Substitutions in a nanobody against a response regulator receiver protein

The surface covered by the nanobody, on a response regulator receiver protein from Pseudomonadota, comprised parts of helices, a short stretch of strand and the adjoining loops, and mixed charged with hydrophobic side chains. All structures and binding outcomes were computed predictions, not measurements.

Target sequence: MMSKQVLYVEDNEDNVYMLSRRLKRKGWEVDVAFTGEDGVKMASDKAYDLILMDLSLPGIDGWQATQILRDKGVATPIIALSAHAMQEHIDQAISAGANDFDSKPVDFTRLLEKMSKLGE

Starting nanobody: QGQLVESGGGLVQPGGSLRLSCADAGDTFSKNAMAWYRQAPGKERELVARISTSGITYYADFVKGRFTISRDNAKSTLYLQMNSLKPEDTAMYYCARFPITGIFSILTYWGQGTRVTVSA

Structure prediction before any mutation:
């Protein structure tokens, strides 16, 4: 049976390395986009099971990237990731089209549980 | 995508309680963020509460701890527990499904609503 495929949109190389390694060890295939623009293109061009969308991206930010994907009809589940977990930021992410939210620094167990449920 | 059907509204005295339900006939409920909106006569529709797929909640300021949004994914049902009701809570209450994409968004964005009346 095929592995679950996730697109991880994150501009910080250290965050990408650390989280991608842990996800691969749990059986996820991980593609990475280092900008919101590349994330939108990759998620439009390939059917992923899930998207991890960091909200603090240079250029178009993760809120904008999420909205663009939804405007294009991309229904792939999106978990927004942010160091700023204030209620207004959470509401903005959901309004832009994210299915769920999680805080940074990443709690891997909590994030993996959300990923497993949404990526079913 | 299923229809959204609200129920549980009614007439209640100030200080009373009501529990609203929103049944989603579709099979994607567990992957959608959900919300309650309300619209009083002559007023614009306003957000009451949102809940993510994993249960992260947001409440409008006017709620002030009086209402609780919740979900039962096994029953594909969204709830709003409304306590300490005030006359200004009188409105039609609607549930909404997120993300809003394409034809899915058009067909299932709003239910028909359930009326809540708070009067002496």
């Amino acid at each position: 049976m095929m592995s679950k495929q996730v697109l991880y949109v994150e501009d910080n190389e250290d965050n990408v390395y650390m989280l991608s390694r842990r996800l691969k060890r749990k059986g996820w295939e991980v593609d990475v986009a280092f900008t919101g623009e590349d994330g939108v293109k990759m998620a439009s061009d390939k059917a992923y099971d899930l998207i991890l969308m960091d909200l603090s991206l240079p250029g178009i930010d993760g809120w904008q990237a999420t909205q663009i994907l939804r405007d294009k009809g991309v229904a792939t589940p999106i978990i927004a990731l942010s160091a700023h977990a204030m209620q207004e930021h959470i509401d903005q992410a959901i309004s832009a089209g994210a299915n769920d939210f999680d805080s940074k620094p990443v709690d891997f167990t909590r994030l993996l549980e959300k990923m497993s449920k949404l990526g079913e | 995508q299923g229809q959204l059907v609200e129920s549980g509204g009614g007439l209640v005295q100030p200080g009373g309680s009501l529990r609203l339900s929103c049944a989603d006939a579709g099979d994607t409920f567990s992957k959608n963020a959900m919300a309650w909106y309300r619209q009083a006569p002559g007023k614009e529709r306003e957000l009451v509460a949102r809940i993510s797929t994993s249960g992260i909640t947001y409440y409008a300021d006017f709620v002030k701890g009086r209402f609780t949004i919740s979900r039962d994914n096994a029953k594909s049902t969204l709830y709003l527990q409304m306590n300490s009701l005030k006359p200004e809570d009188t409105a039609m209450y609607y549930c909404a499904r997120f993300p809003i994409t394409g034809i899915f968004s058009i067909l299932t964005y709003w239910g028909q609503g359930t009326r809540v009346t708070v009067s002496a």

Residues were numbered sequentially along each chain, not by an antibody scheme. Each step made one mutation in the baseline, the best design so far. The first baseline was the starting nanobody, which could not be placed reliably on the target.

In step 1, with Y58N in CDR2, predicted binding suffered. A small polar amide replaced the aromatic side chain, but neither design had a dependable pose from which to read a cause.

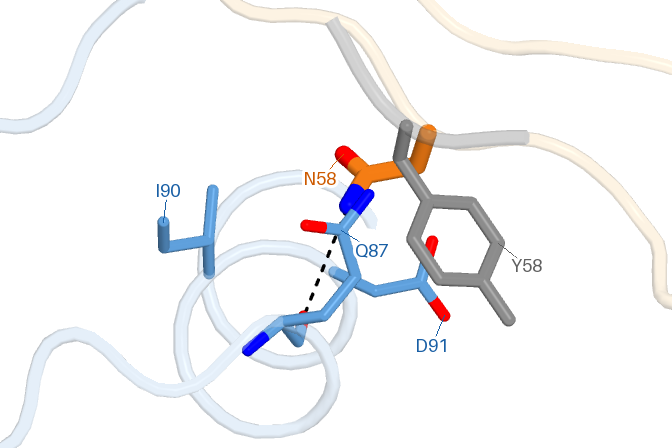
Binder mutation Y58N near target Q87, I90 and D91, with the old side chain gray, the new one orange and target residues blue. Only one of the repeated predictions is pictured each time, with dashes for its possible hydrogen bonds; the discussion ignores those that don't recur across predictions.

Step 2, T101P in CDR3, was expected to come out behind the baseline if tested. Proline restricts the backbone and removes its amide hydrogen, though the placement was too uncertain to show whether this mattered.

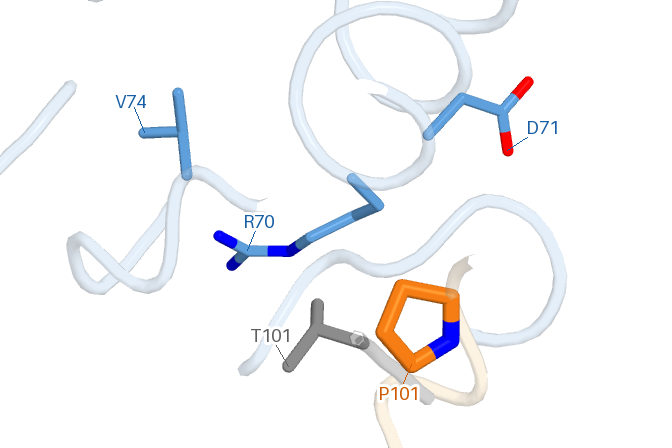
Binder mutation T101P near target R70, D71 and V74.

With S54P in CDR2, step 3, computed binding came out weaker than for the baseline. The loop gave up a hydroxyl and some flexibility, but no specific contact could be assigned to either residue.

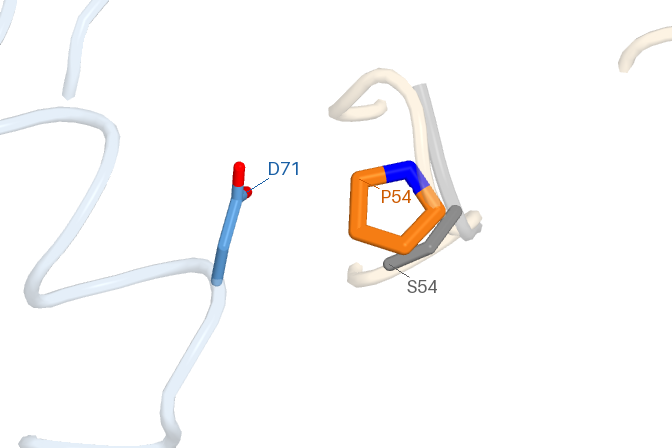
Binder mutation S54P near target D71, with the old binder laid onto the new pose.

The Y59F variant of step 4 was predicted to bind less strongly. Only a hydroxyl was removed from this CDR2 ring, and without a settled pose the decline went unexplained.

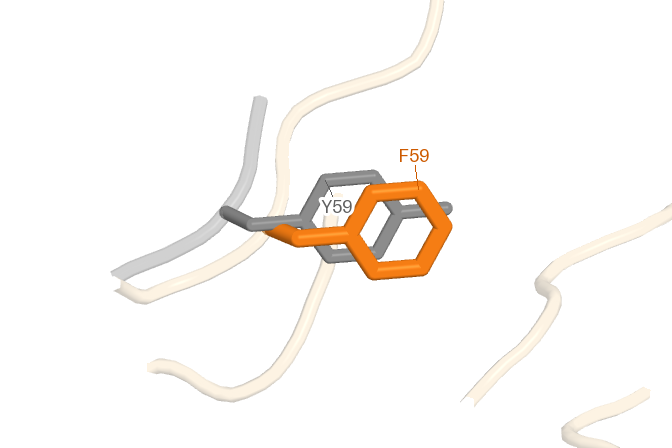
Binder mutation Y59F, with no target residue close enough to be drawn.

In step 5, the prediction was that I56V weakened binding. This CDR2 side chain became one carbon shorter, possibly offering less hydrophobic surface, but the binding geometry remained unresolved.

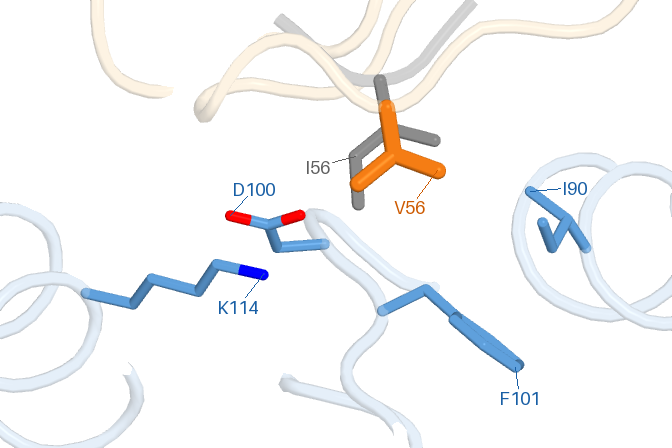
Binder mutation I56V near target I90, D100, F101 and K114.

The binder with Y58H, step 6, underperformed the baseline in the modelling. A smaller, more polar ring, like the amide before it, failed to give a well-defined complex.

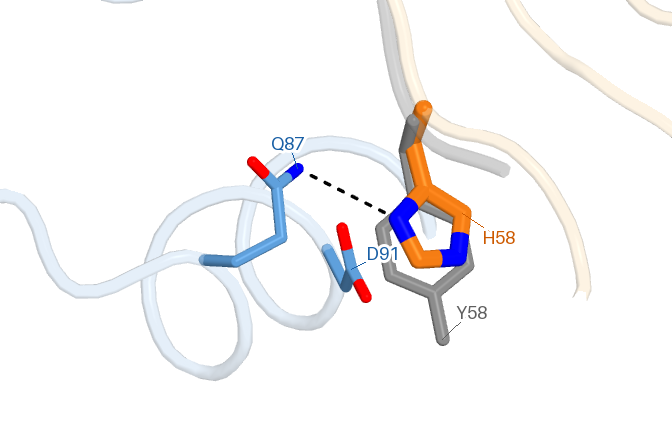
Binder mutation Y58H near target Q87 and D91.

As for I56Y in step 7, predicted binding suffered. A larger residue thus fell short of isoleucine, as a smaller one had, again with no trustworthy contacts to say why.

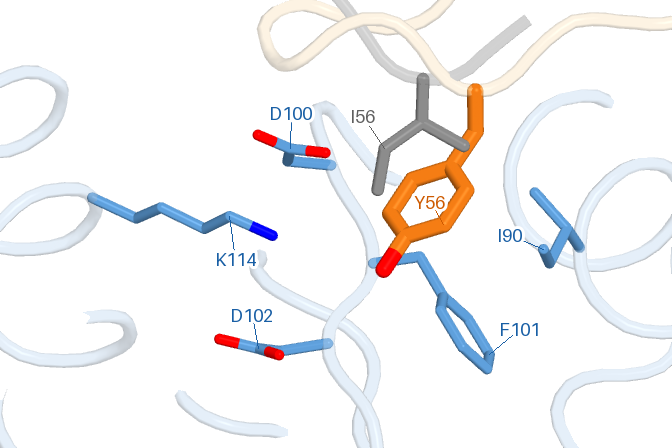
Binder mutation I56Y near target I90, D100, F101, D102 and K114.

Step 8, S54G, was expected to finish behind the baseline. Glycine removed the side chain and probably loosened the loop, and the pose stayed uncertain. The starting nanobody remained the baseline.

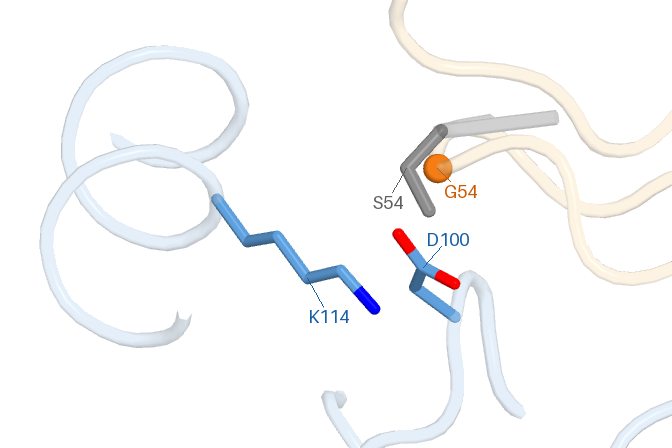
Binder mutation S54G near target D100 and K114.

With Y58I, step 9, computed binding came out far stronger than for the baseline. The nanobody now took up a defined position, with its I58 resting against Q87, I90 and D91 of a target helix. A branched aliphatic side chain plausibly fitted against target I90 and the nonpolar stems of its neighbours in a way that tyrosine, histidine and asparagine could not. Y58I was carried forward.

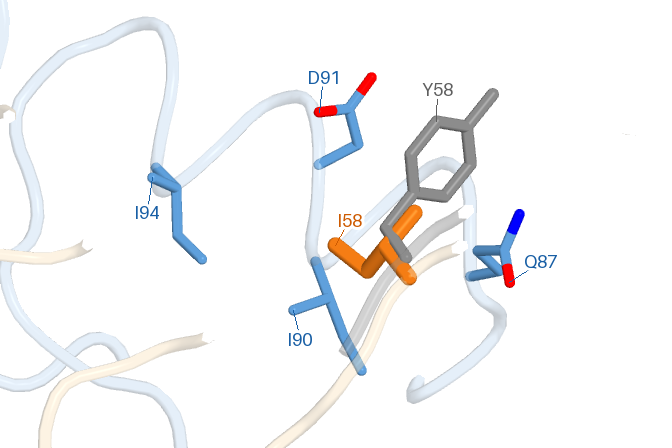
Binder mutation Y58I near target Q87, I90, D91 and I94.

The T101S variant of step 10 was predicted to bind less strongly. Threonine had lain against target R70 and G73, whereas serine held no persistent contact. Binder P99 also lost its contact with target G97, and binder G102 its main-chain hydrogen bond with target R70. The threonine methyl group may therefore have helped to seat this stretch of CDR3.

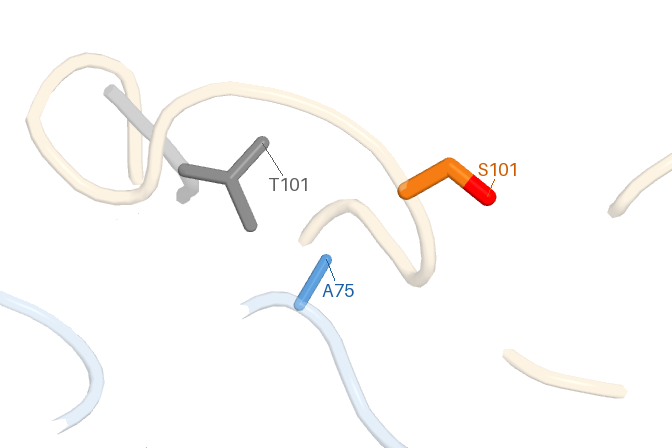
Binder mutation T101S near target A75, with the old binder laid onto the new pose.

In step 11, the prediction was that I58F greatly weakened binding. Phenylalanine still touched target Q87 and D91 but not I90, and the backbone of binder Y59 lost its hydrogen bond to target Q87. A new contact between binder P99 and target N99 did not compensate. Hydrophobicity alone seemed insufficient at binder position 58, where shape also appeared to count.

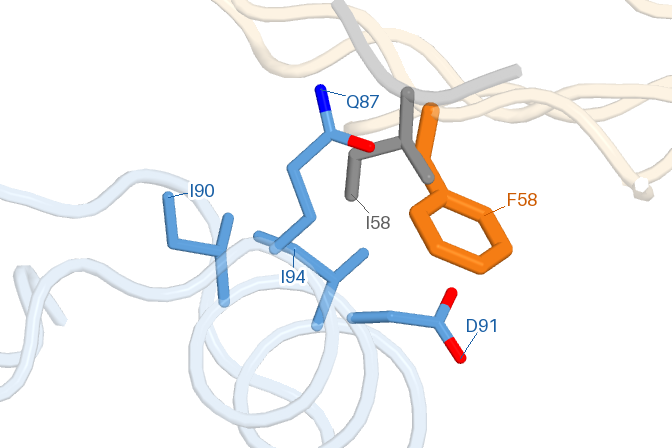
Binder mutation I58F near target Q87, I90, D91 and I94.

The binder with S52G in CDR2, step 12, fell far short of the baseline in the modelling. Serine had packed against target D100 and hydrogen-bonded to it; with glycine, the nanobody could no longer be placed reliably. A hydroxyl is a good donor to a carboxylate, and this pairing may have anchored the loop.

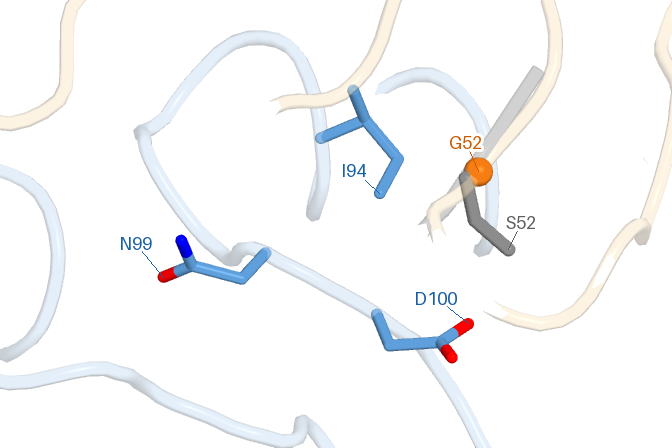
Binder mutation S52G near target I94, N99 and D100.

In the case of S54A, step 13, predicted binding suffered severely. Serine had hydrogen-bonded to target D100 through both backbone and side chain while touching target K114, and the alanine variant had no dependable pose. Because alanine lacks only the hydroxyl, that group was probably important, consistent with the earlier setbacks for proline and glycine.

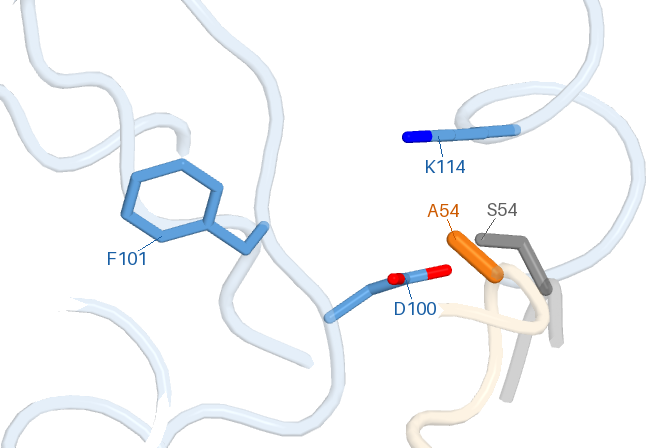
Binder mutation S54A near target D100, F101 and K114, with the variant laid onto the earlier design's pose.

Step 14, T101L, was expected to come out ahead of the baseline if tested. Leucine kept the threonine's contacts with target R70 and G73 and also reached target A75. Nonpolar reach along this target loop was the likely benefit, one that neither short serine nor constrained proline could offer. The baseline became Y58I+T101L.

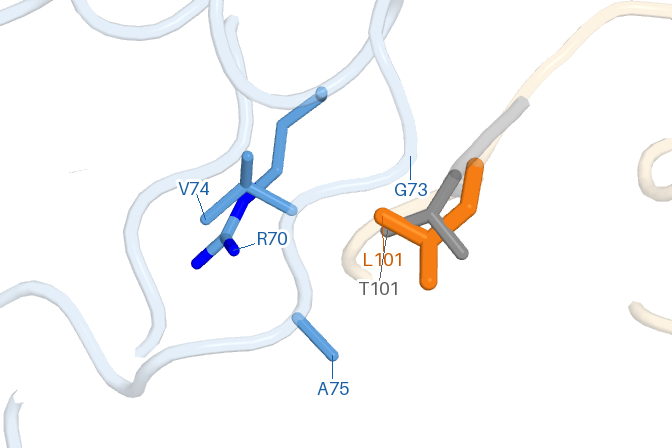
Binder mutation T101L near target R70, G73, V74 and A75.

With I58Y, step 15, computed binding came out far weaker than for the baseline. The restored tyrosine met target Q87 and D91 but missed I90. The backbone hydrogen bond to target Q87 shifted from binder Y59 to binder T57, and binder L101 lost touch with target G73, suggesting that the ring disturbed how the nanobody sat.

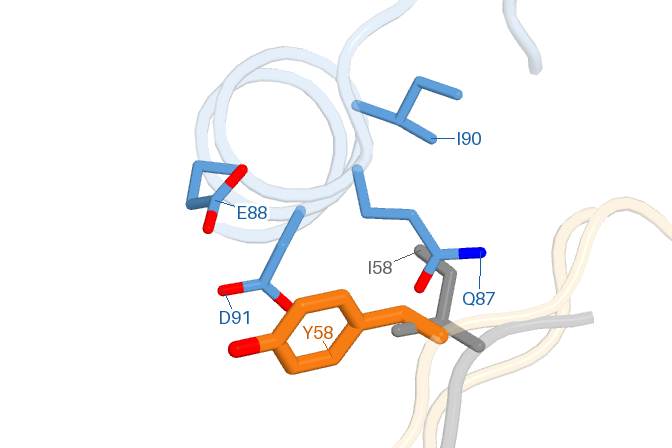
Binder mutation I58Y near target Q87, E88, I90 and D91.

The I58F variant of step 16, now made alongside binder L101, was predicted to bind far less strongly. Once more the contact with target I90 disappeared, together with the hydrogen bond from the binder Y59 backbone to target Q87. The CDR3 leucine apparently did not offset the poor fit of a ring here.

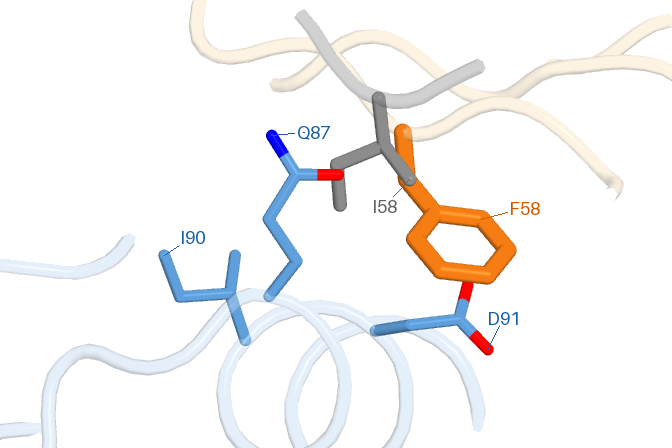
Binder mutation I58F near target Q87, I90 and D91.

In step 17, the prediction was that T53S in CDR2 strengthened binding. Serine preserved the hydrogen bonds to the backbone of target N99 and to target D100, but gave up the threonine's packing against target N99 and L118. Meanwhile binder K31, in CDR1, gained a hydrogen bond to the backbone of target L118. Removing the methyl group may have made room for that bond. T53S was carried forward.

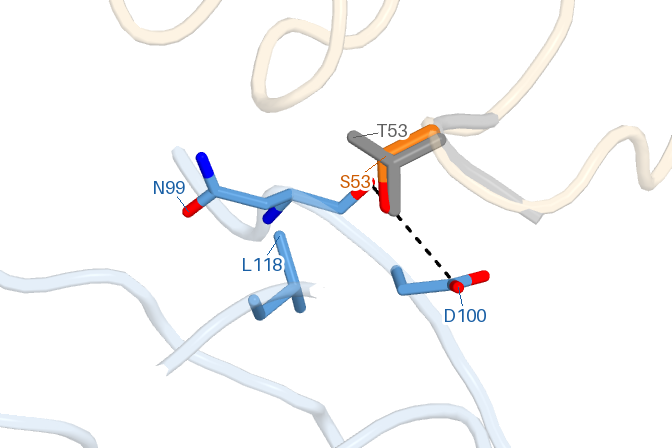
Binder mutation T53S near target N99, D100 and L118.

The binder with F98I in CDR3, step 18, underperformed the baseline by a wide predicted margin. Both residues touched target I94, but binder R50 traded its hydrogen bond to target S95 for simple packing, and binder L101 lost contact with target R70. The phenyl ring may have supported these other interactions as isoleucine could not, and it was retained.

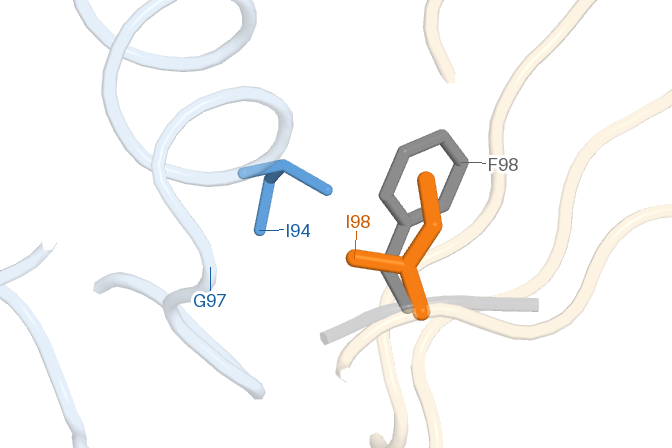
Binder mutation F98I near target I94 and G97.

The best design overall was T53S+Y58I+T101L. It had a confidently modelled interface and was predicted to bind far better than the starting nanobody.

Final nanobody: QGQLVESGGGLVQPGGSLRLSCADAGDTFSKNAMAWYRQAPGKERELVARISSSGITIYADFVKGRFTISRDNAKSTLYLQMNSLKPEDTAMYYCARFPILGIFSILTYWGQGTRVTVSA

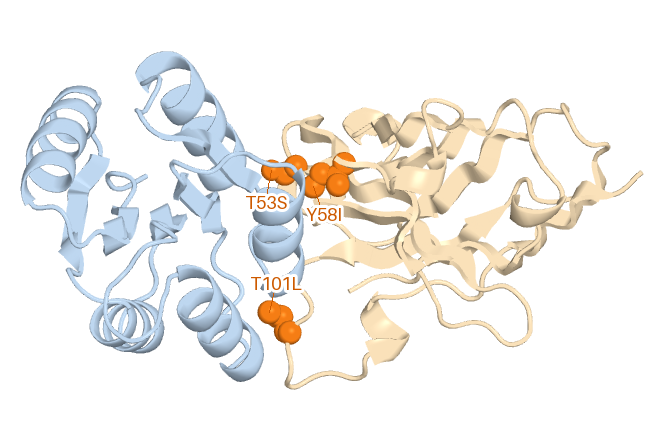
The whole final complex, with the target pale blue, the binder pale orange and side chains differing from the start as orange spheres.

Taken together, the predictions favored nonpolar packing against the target helix bearing I90 and I94. Isoleucine suited binder position 58, beside target I90, and phenylalanine suited binder position 98, over target I94. Binder I56 also covered target I90 and F101, binder A33 touched target I94, and binder R50 formed a salt bridge with target D91, although A33 and R50 were never varied. At target N99 and D100, the preference was for small hydrogen-bond donors, with serine at binder positions 52, 53 and 54. At target R70, G73 and A75, it was for a longer aliphatic side chain, leucine, at binder position 101, next to the main-chain hydrogen bond made by binder G102. In the binder, the predictions argued against aromatic or polar residues at 58, loss of the hydroxyl at 52 or 54, serine or proline at 101, and isoleucine at 98. Valine or tyrosine at 56 and phenylalanine at 59 were also disfavored, though they were tried only in a design without a reliable pose.